User: How does this antibody Fv sit on its target, a membrane protein from Rhodospirillales, or possibly one domain of it?

Target: MQWTWDDTKDRRNRAKHGLPLSMGEVGLNDPLAISVPDPHPDGDRWISICAVGGRTVVVVHTWPDDGDREEAVGRIISVRPATSHERKRYEDGG

Starting design: VH: EVQLQESGPGLVKPSQSLSLTCTVTGYSITSGYAWNWLRQLPGNKLEWMGYIASNGFTRYNPSLKRRISITRDTSKNQFFLQLNSVTTEDTATYYCARDIAAGRLGMVYWGQGTSVTVSS VL: DIQMTQTTSSLSASLGDRVTISCRASQDISNFVNWYQQKPDGTVKLLIYYSYILYSGVPSRFSGSGSGTDYSLTISNLDQDDIATYFCQQNYNRLWTFGGGTKLEIK

Structure prediction before any mutation:
Amino acid sequence: MQWTWDDTKDRRNRAKHGLPLSMGEVGLNDPLAISVPDPHPDGDRWISICAVGGRTVVVVHTWPDDGDREEAVGRIISVRPATSHERKRYEDGG
Amino acid sequence: EVQLQESGPGLVKPSQSLSLTCTVTGYSITSGYAWNWLRQLPGNKLEWMGYIASNGFTRYNPSLKRRISITRDTSKNQFFLQLNSVTTEDTATYYCARDIAAGRLGMVYWGQGTSVTVSS
Amino acid sequence: DIQMTQTTSSLSASLGDRVTISCRASQDISNFVNWYQQKPDGTVKLLIYYSYILYSGVPSRFSGSGSGTDYSLTISNLDQDDIATYFCQQNYNRLWTFGGGTKLEIK
């Protein structure tokens, strides 16, 4: 799985959350990440609670249906710090 | 396209170690996902045993943690189960499987299963 | 540990029927439940993940529903190919556990 993102969204994410979208790529490689599908009918978006460098972040991203292929490309949409509730969910998952 | 195949001895004596191999084709075990071992005990009892992730990180079921080891040979695209000090209660069908999303969702690719009997 | 309970161990139905297989968790698992089909030859396939999302290639006559502790798999228009044992599995926490299975027979 390869990850990409929009440079304009990266600038907006840095301004809004103080974090680069590239941090999401590191977080999505966390084997302990917790991923929840987007509740909307389109179904192609995910919310993942990840650890990056000792902190917990939430990544909004795509996960394409053909993610079985090594060349498949996912898109990182946003990265933000986890809330205390989201961090607890990550930690309590074992 | 992605295929997993278990192999190993079908009979193991009590107190010995059970060693199984999962051979993976169609996807590199270092490129992503988690690579799992499971077993089905008598009475349809499916048990997740553990995994090795694409980065080498391992997780084990706490009930087995003192006896289990999962390792890999990346040059052969294989990962291995070792279960020490087996008893007749370890008689089961053993499966290897790859998850759908890096250990986060269900397991989509399963091997055929291999039967292991622990008996004198 | 989160226990998953399928109280019905065996179910018999006719071709074309609609059946519902139930699964109950020992705590709220927030839709973190998967459904598997195990054929008589031992072959295992993922049907549904996250309670209601069909895995790619699974026929739409399979559906999942539920919330909290109570979840179900529904199979509509039963086909001969649906003879199997069906398992629920929770992945709410990282100690993944399975239900005891429900064997479906067609008569």

Expert: The structures and changes in binding described here are all predictions, not measurements. Residues are numbered sequentially along each chain, not by an antibody scheme.

VL Phe32, Tyr50 and Ile53 cover a target strand at Ile34, Val36 and Pro37, while CDR-L3 meets target Leu32 and the stretch from Arg89 to Gly93. In VH, CDR-H2 lies against target Pro31 and Leu32, CDR-H3 reaches target Trp46 and Trp63, and CDR-H1 meets the target loop containing Glu70. Each candidate is compared with the working design, initially this one.

User: What does VL F32W do?

Expert: It is predicted to impair binding severely. VL Phe32 rests against target Ile34 and Val36, and with tryptophan the complex cannot be modelled reliably. The larger ring may not fit against the strand.

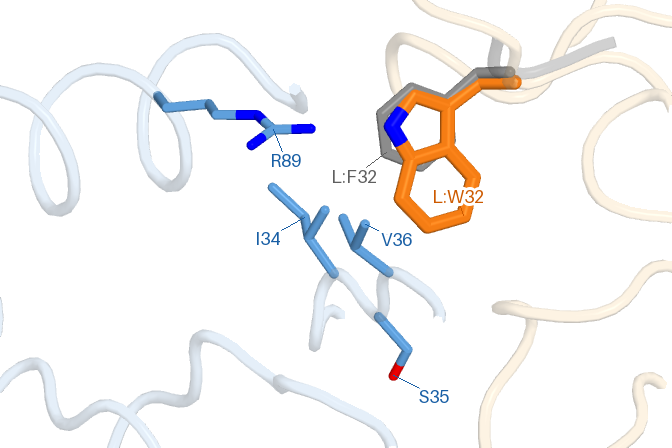
VL F32W beside target Ile34, Val36 and Arg89, with the old side chain gray, the new one orange and target residues blue. Only one of the repeated predictions is pictured each time, with dashes for its possible hydrogen bonds; only those that persist from model to model count as bonds in the text.

User: And VL R94S?

Expert: Predicted binding is far weaker. VL Arg94 hydrogen-bonds to the backbone of target Leu32 and Tyr90, lies against Leu32 and Gly93, and pairs its own backbone with that of Gly93. The serine candidate has no dependable placement, plausibly because so short a side chain cannot bridge these two target segments.

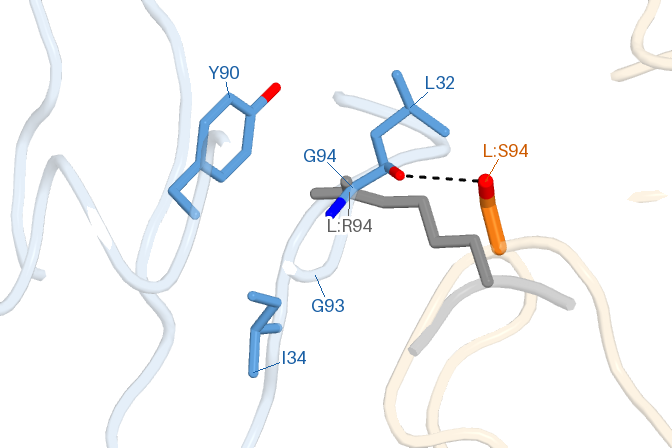
VL R94S with target Leu32, Tyr90 and Gly93.

User: What about VH S54H?

Expert: This mutation is predicted to be beneficial and joins the working design. Serine has no stable contact, whereas histidine reaches target Asn29, resting against it and hydrogen-bonding to its backbone. The longer reach of a polar ring probably explains the gain. VH Val2 also picks up a contact with target Asp68.

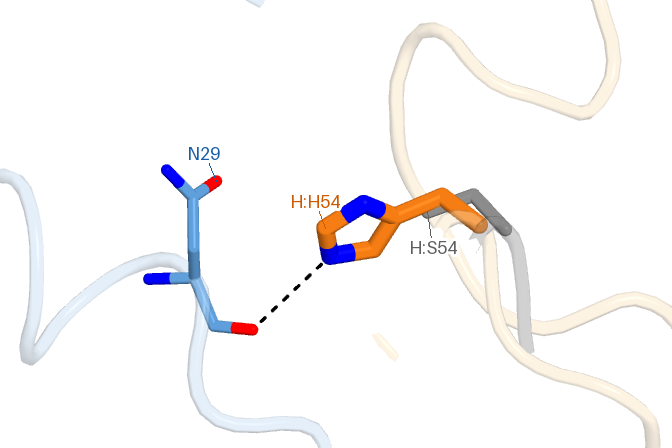
VH S54H with target Asn29.

User: What happens with VH H54N?

Expert: Predicted binding is weaker, so histidine stays. Asparagine only grazes target Asn29 and loses the hydrogen bond, and a bond from VH Tyr27 to the target Met1 backbone also goes. Together with serine, this suggests that polarity without enough reach is insufficient here.

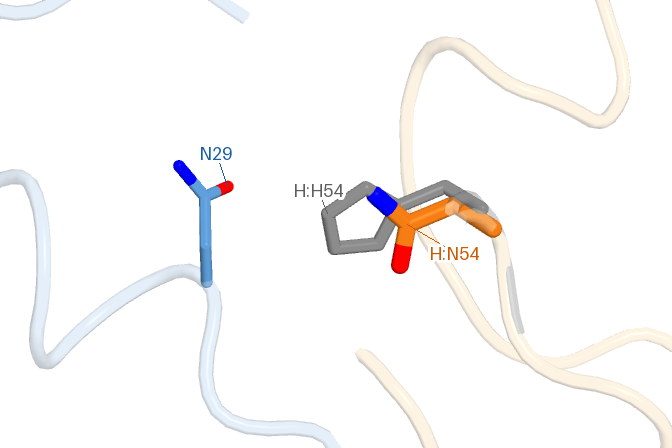
VH H54N with target Asn29.

User: How does VH A102P fare?

Expert: It is predicted to improve binding and is carried forward. Alanine merely brushes target Pro31, while proline nestles among target Ser35, Trp46, His61 and Trp63. Its ring suits these aromatic neighbours and may steady the loop. Next door, the VH Gly103 backbone gains a hydrogen bond to target Ser35, and VH Arg104 gains one to the target Pro31 backbone. These gains apparently outweigh contacts lost by VH Val2 and Tyr27.

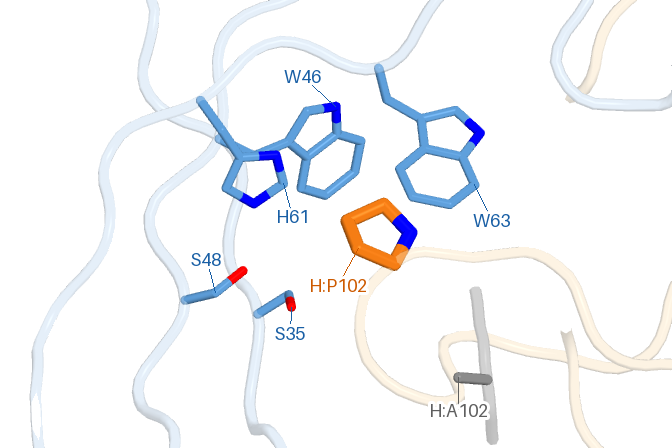
VH A102P with target Ser35, Trp46, His61 and Trp63, the old binder laid onto the new pose.

User: And VL N93S?

Expert: That is predicted to be neutral, and asparagine stays. It lies against target Gly93, which serine hardly reaches, so this contact seems to contribute little.

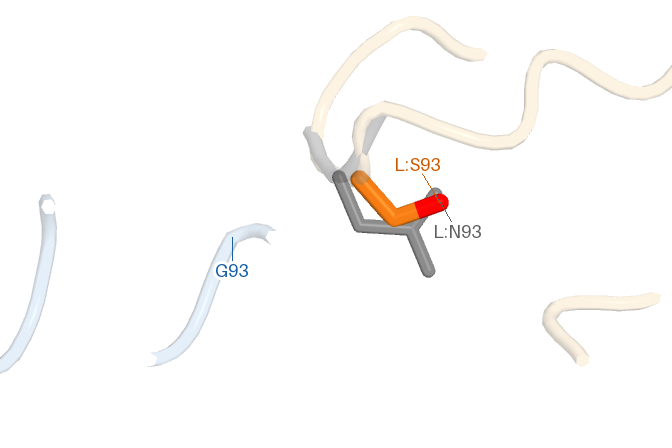
VL N93S with target Gly93.

User: What does VL F32Q do?

Expert: It is predicted to be deleterious. Glutamine keeps the contact with target Val36 and hydrogen-bonds to Arg89, but gives up Ile34; elsewhere, contacts are both gained and lost. The new bond apparently cannot replace a ring covering two hydrophobic residues. Given the tryptophan result, both size and nonpolar character seem to matter.

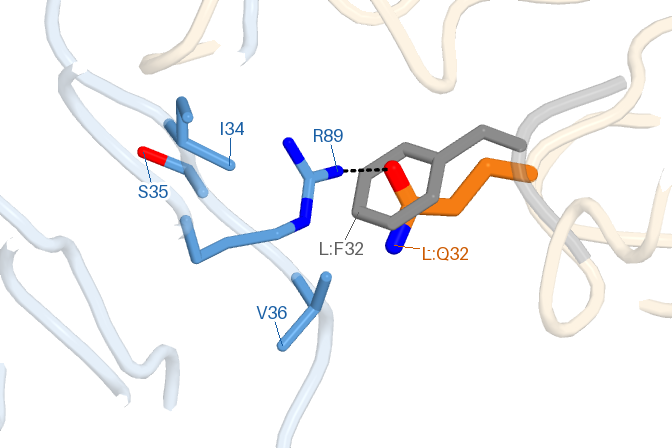
VL F32Q with target Ile34, Val36 and Arg89.

User: What about VH G26W?

Expert: Predicted binding is essentially unchanged, and glycine remains. Neither residue makes lasting contact with the target, so the added bulk probably has nothing to engage.

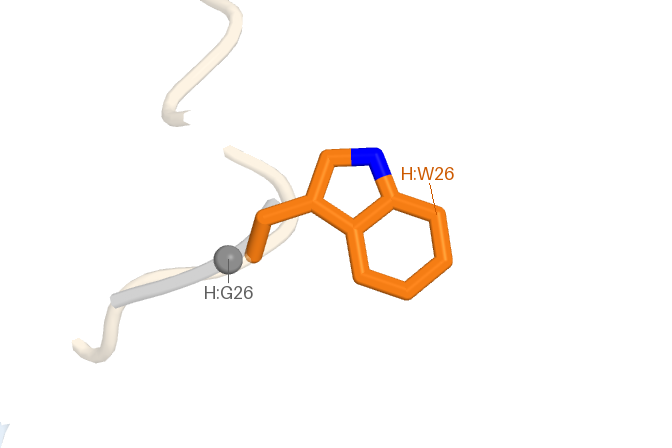
VH G26W, with no target residue near enough to draw.

User: And VH R59N?

Expert: This mutation is predicted to be neutral and is not adopted. Arginine leans on target Leu32 and hydrogen-bonds to the Gly94 backbone. Asparagine does neither, and VL Arg94 also loses its bond to target Gly94. These contacts appear dispensable, perhaps partly because the target's chain end is mobile.

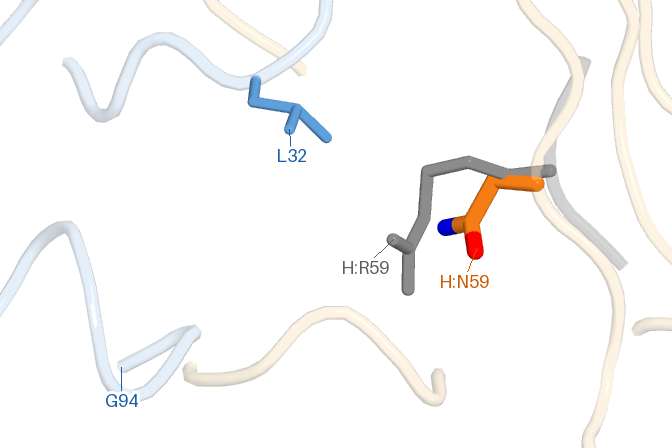
VH R59N with target Leu32 and Gly94.

User: How does VH Y27L compare?

Expert: It is predicted to impair binding. Tyrosine lies against target Asp68 and Glu70, and leucine touches both plus Arg69, so the contacts do not explain the loss. The aromatic ring might help shape CDR-H1.

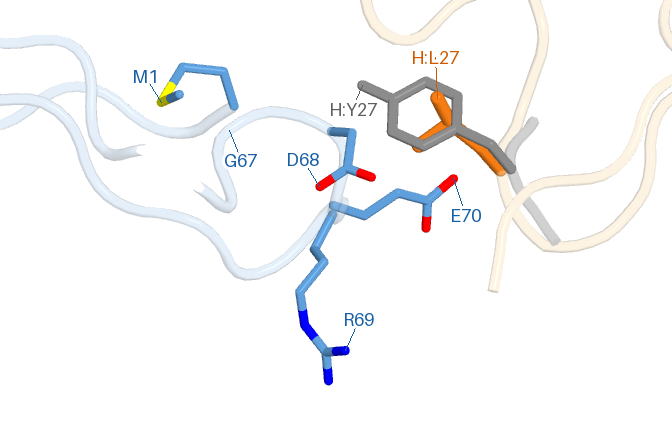
VH Y27L with target Asp68, Arg69 and Glu70.

User: What about VH S31G?

Expert: Predicted binding is about the same, and serine is retained. Its hydrogen bond and packing with target Glu70 disappear, and glycine only skims target Met1. A new hydrogen bond from the VH Ala101 backbone to target Trp63 may compensate.

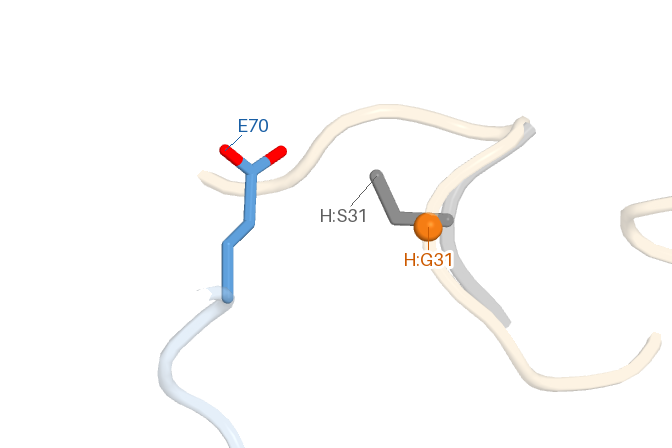
VH S31G with target Glu70.

User: And VL Y50D?

Expert: It is predicted to be strongly deleterious. Tyrosine covers target Val36 and Pro37, while the aspartate candidate cannot be placed with confidence. A short, charged side chain is probably a poor partner for this nonpolar patch, where it would have to shed water for little return.

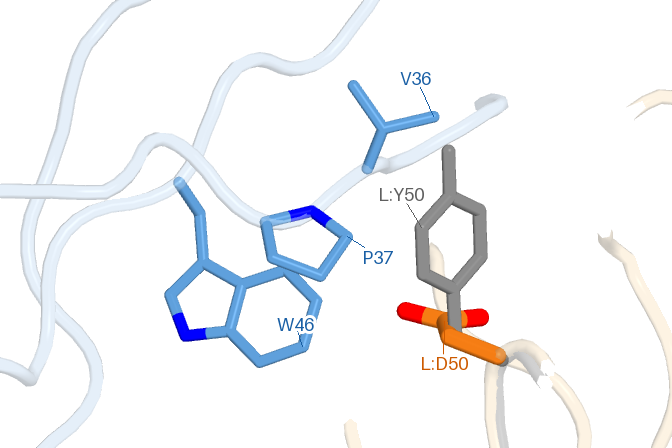
VL Y50D with target Val36, Pro37 and Trp46, the candidate laid onto the earlier design's pose.

User: What does VH S28Y do?

Expert: It is predicted to be neutral, so serine stays. Both residues hydrogen-bond to target Glu70 through their backbone. Tyrosine adds packing against Glu70 while VH Ser31 loses its own, which may amount to an even trade.

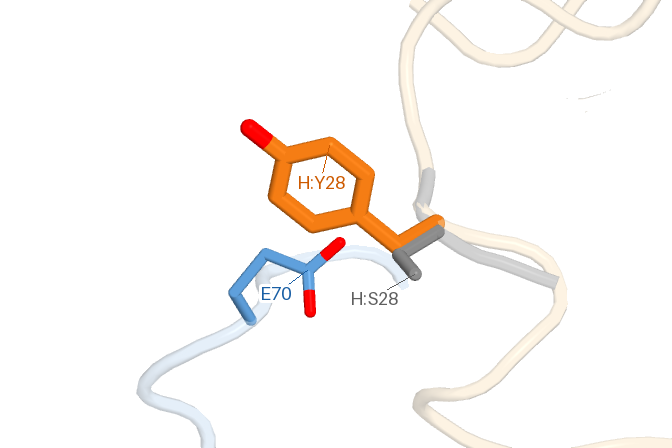
VH S28Y with target Glu70.

User: How about VH Y109R?

Expert: Predicted binding holds level, and the mutation is left out. Tyrosine touches and hydrogen-bonds to target Asp68. Arginine forms a salt bridge instead, and VH Val2 regains contact with that aspartate. Pairing the charges seems to offer no advantage over the neutral hydrogen bond donor.

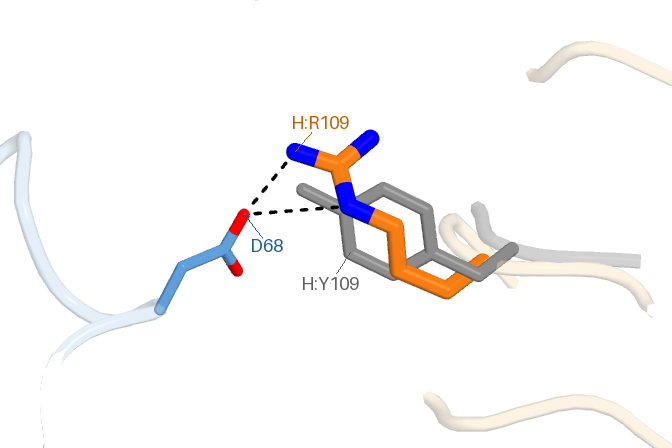
VH Y109R with target Asp68.

User: And VH R104E?

Expert: This candidate's predicted binding is much weaker. Arginine donates a hydrogen bond to the target Pro31 backbone, which a glutamate side chain cannot do, and only a faint contact remains. VH Gly103 also loses its bond to target Ser35, and VH Arg59 lets go of target Leu32 and Gly94. A negative charge facing backbone carbonyls may unsettle the surrounding interface.

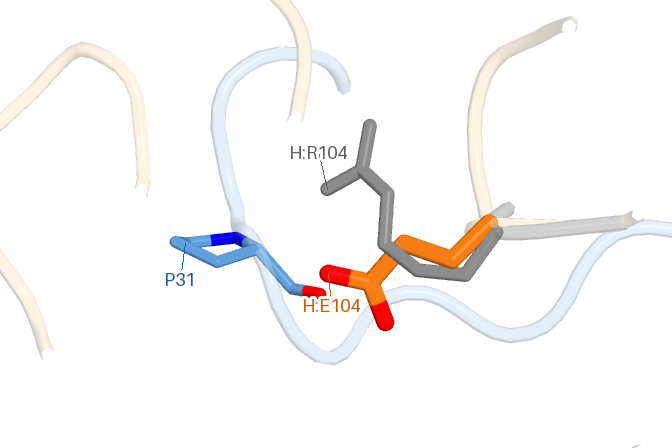
VH R104E with target Pro31.

User: What happens with VL Y92Q?

Expert: It is predicted to impair binding greatly. Tyrosine lies along target Arg89 and hydrogen-bonds to it through its own backbone. Glutamine keeps no steady contact, and VL Arg94 loses its bond to target Gly94. Since even the backbone bond goes, the ring probably helps hold CDR-L3 in position.

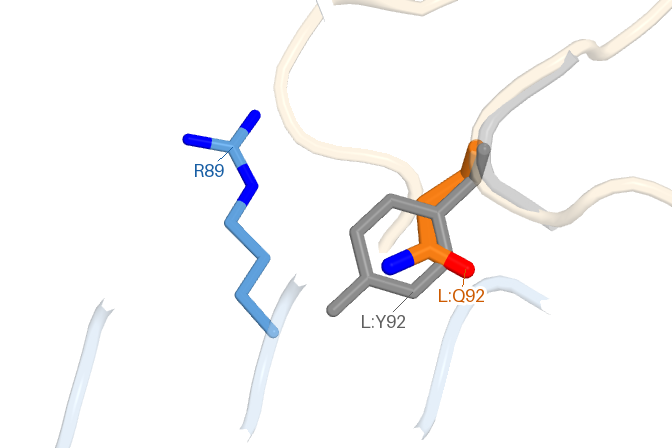
VL Y92Q with target Arg89.

User: Which design comes out best overall?

Expert: The working design carrying VH S54H/A102P, with VL unchanged. Its predicted binding is far stronger than the starting design's, and its interface is modelled with confidence.

Final design: VH: EVQLQESGPGLVKPSQSLSLTCTVTGYSITSGYAWNWLRQLPGNKLEWMGYIAHNGFTRYNPSLKRRISITRDTSKNQFFLQLNSVTTEDTATYYCARDIAPGRLGMVYWGQGTSVTVSS VL: DIQMTQTTSSLSASLGDRVTISCRASQDISNFVNWYQQKPDGTVKLLIYYSYILYSGVPSRFSGSGSGTDYSLTISNLDQDDIATYFCQQNYNRLWTFGGGTKLEIK

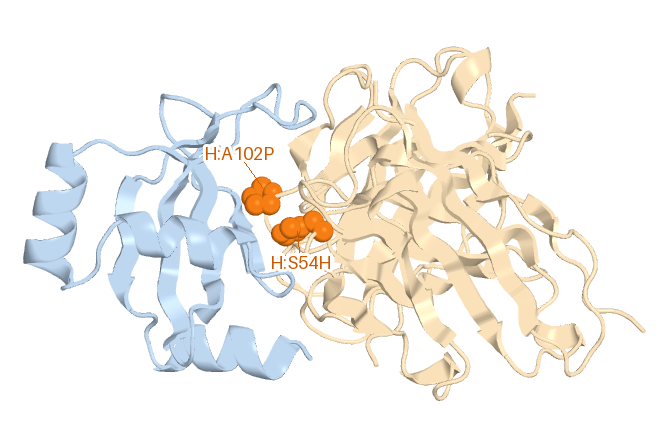
The whole final complex, with the target pale blue, the binder pale orange and the VH S54H/A102P side chains as orange spheres.

User: So what does this target want from a binder?

Expert: The predictions favor aromatic rings in VL: Phe32 over target Ile34 and Val36, Tyr50 over target Val36 and Pro37, and Tyr92 along target Arg89. They also favor long hydrogen bond donors, VL Arg94 and VH Arg104, facing the target's backbone. The gains come from VH positions that start with little contact: histidine at 54 reaches target Asn29, and proline at 102 fits among target Trp46, His61 and Trp63. Tyrosine is preferred to leucine at VH 27, for unclear reasons.

VH 26, 28, 31, 59 and 109 and VL 93 each tolerate the one mutation tried, so adding or removing a contact need not shift predicted binding. What the predictions argue against is enlarging VL Phe32 to tryptophan, trading those VL rings for polar or acidic side chains, shortening VL Arg94 to serine, and reversing the charge at VH Arg104.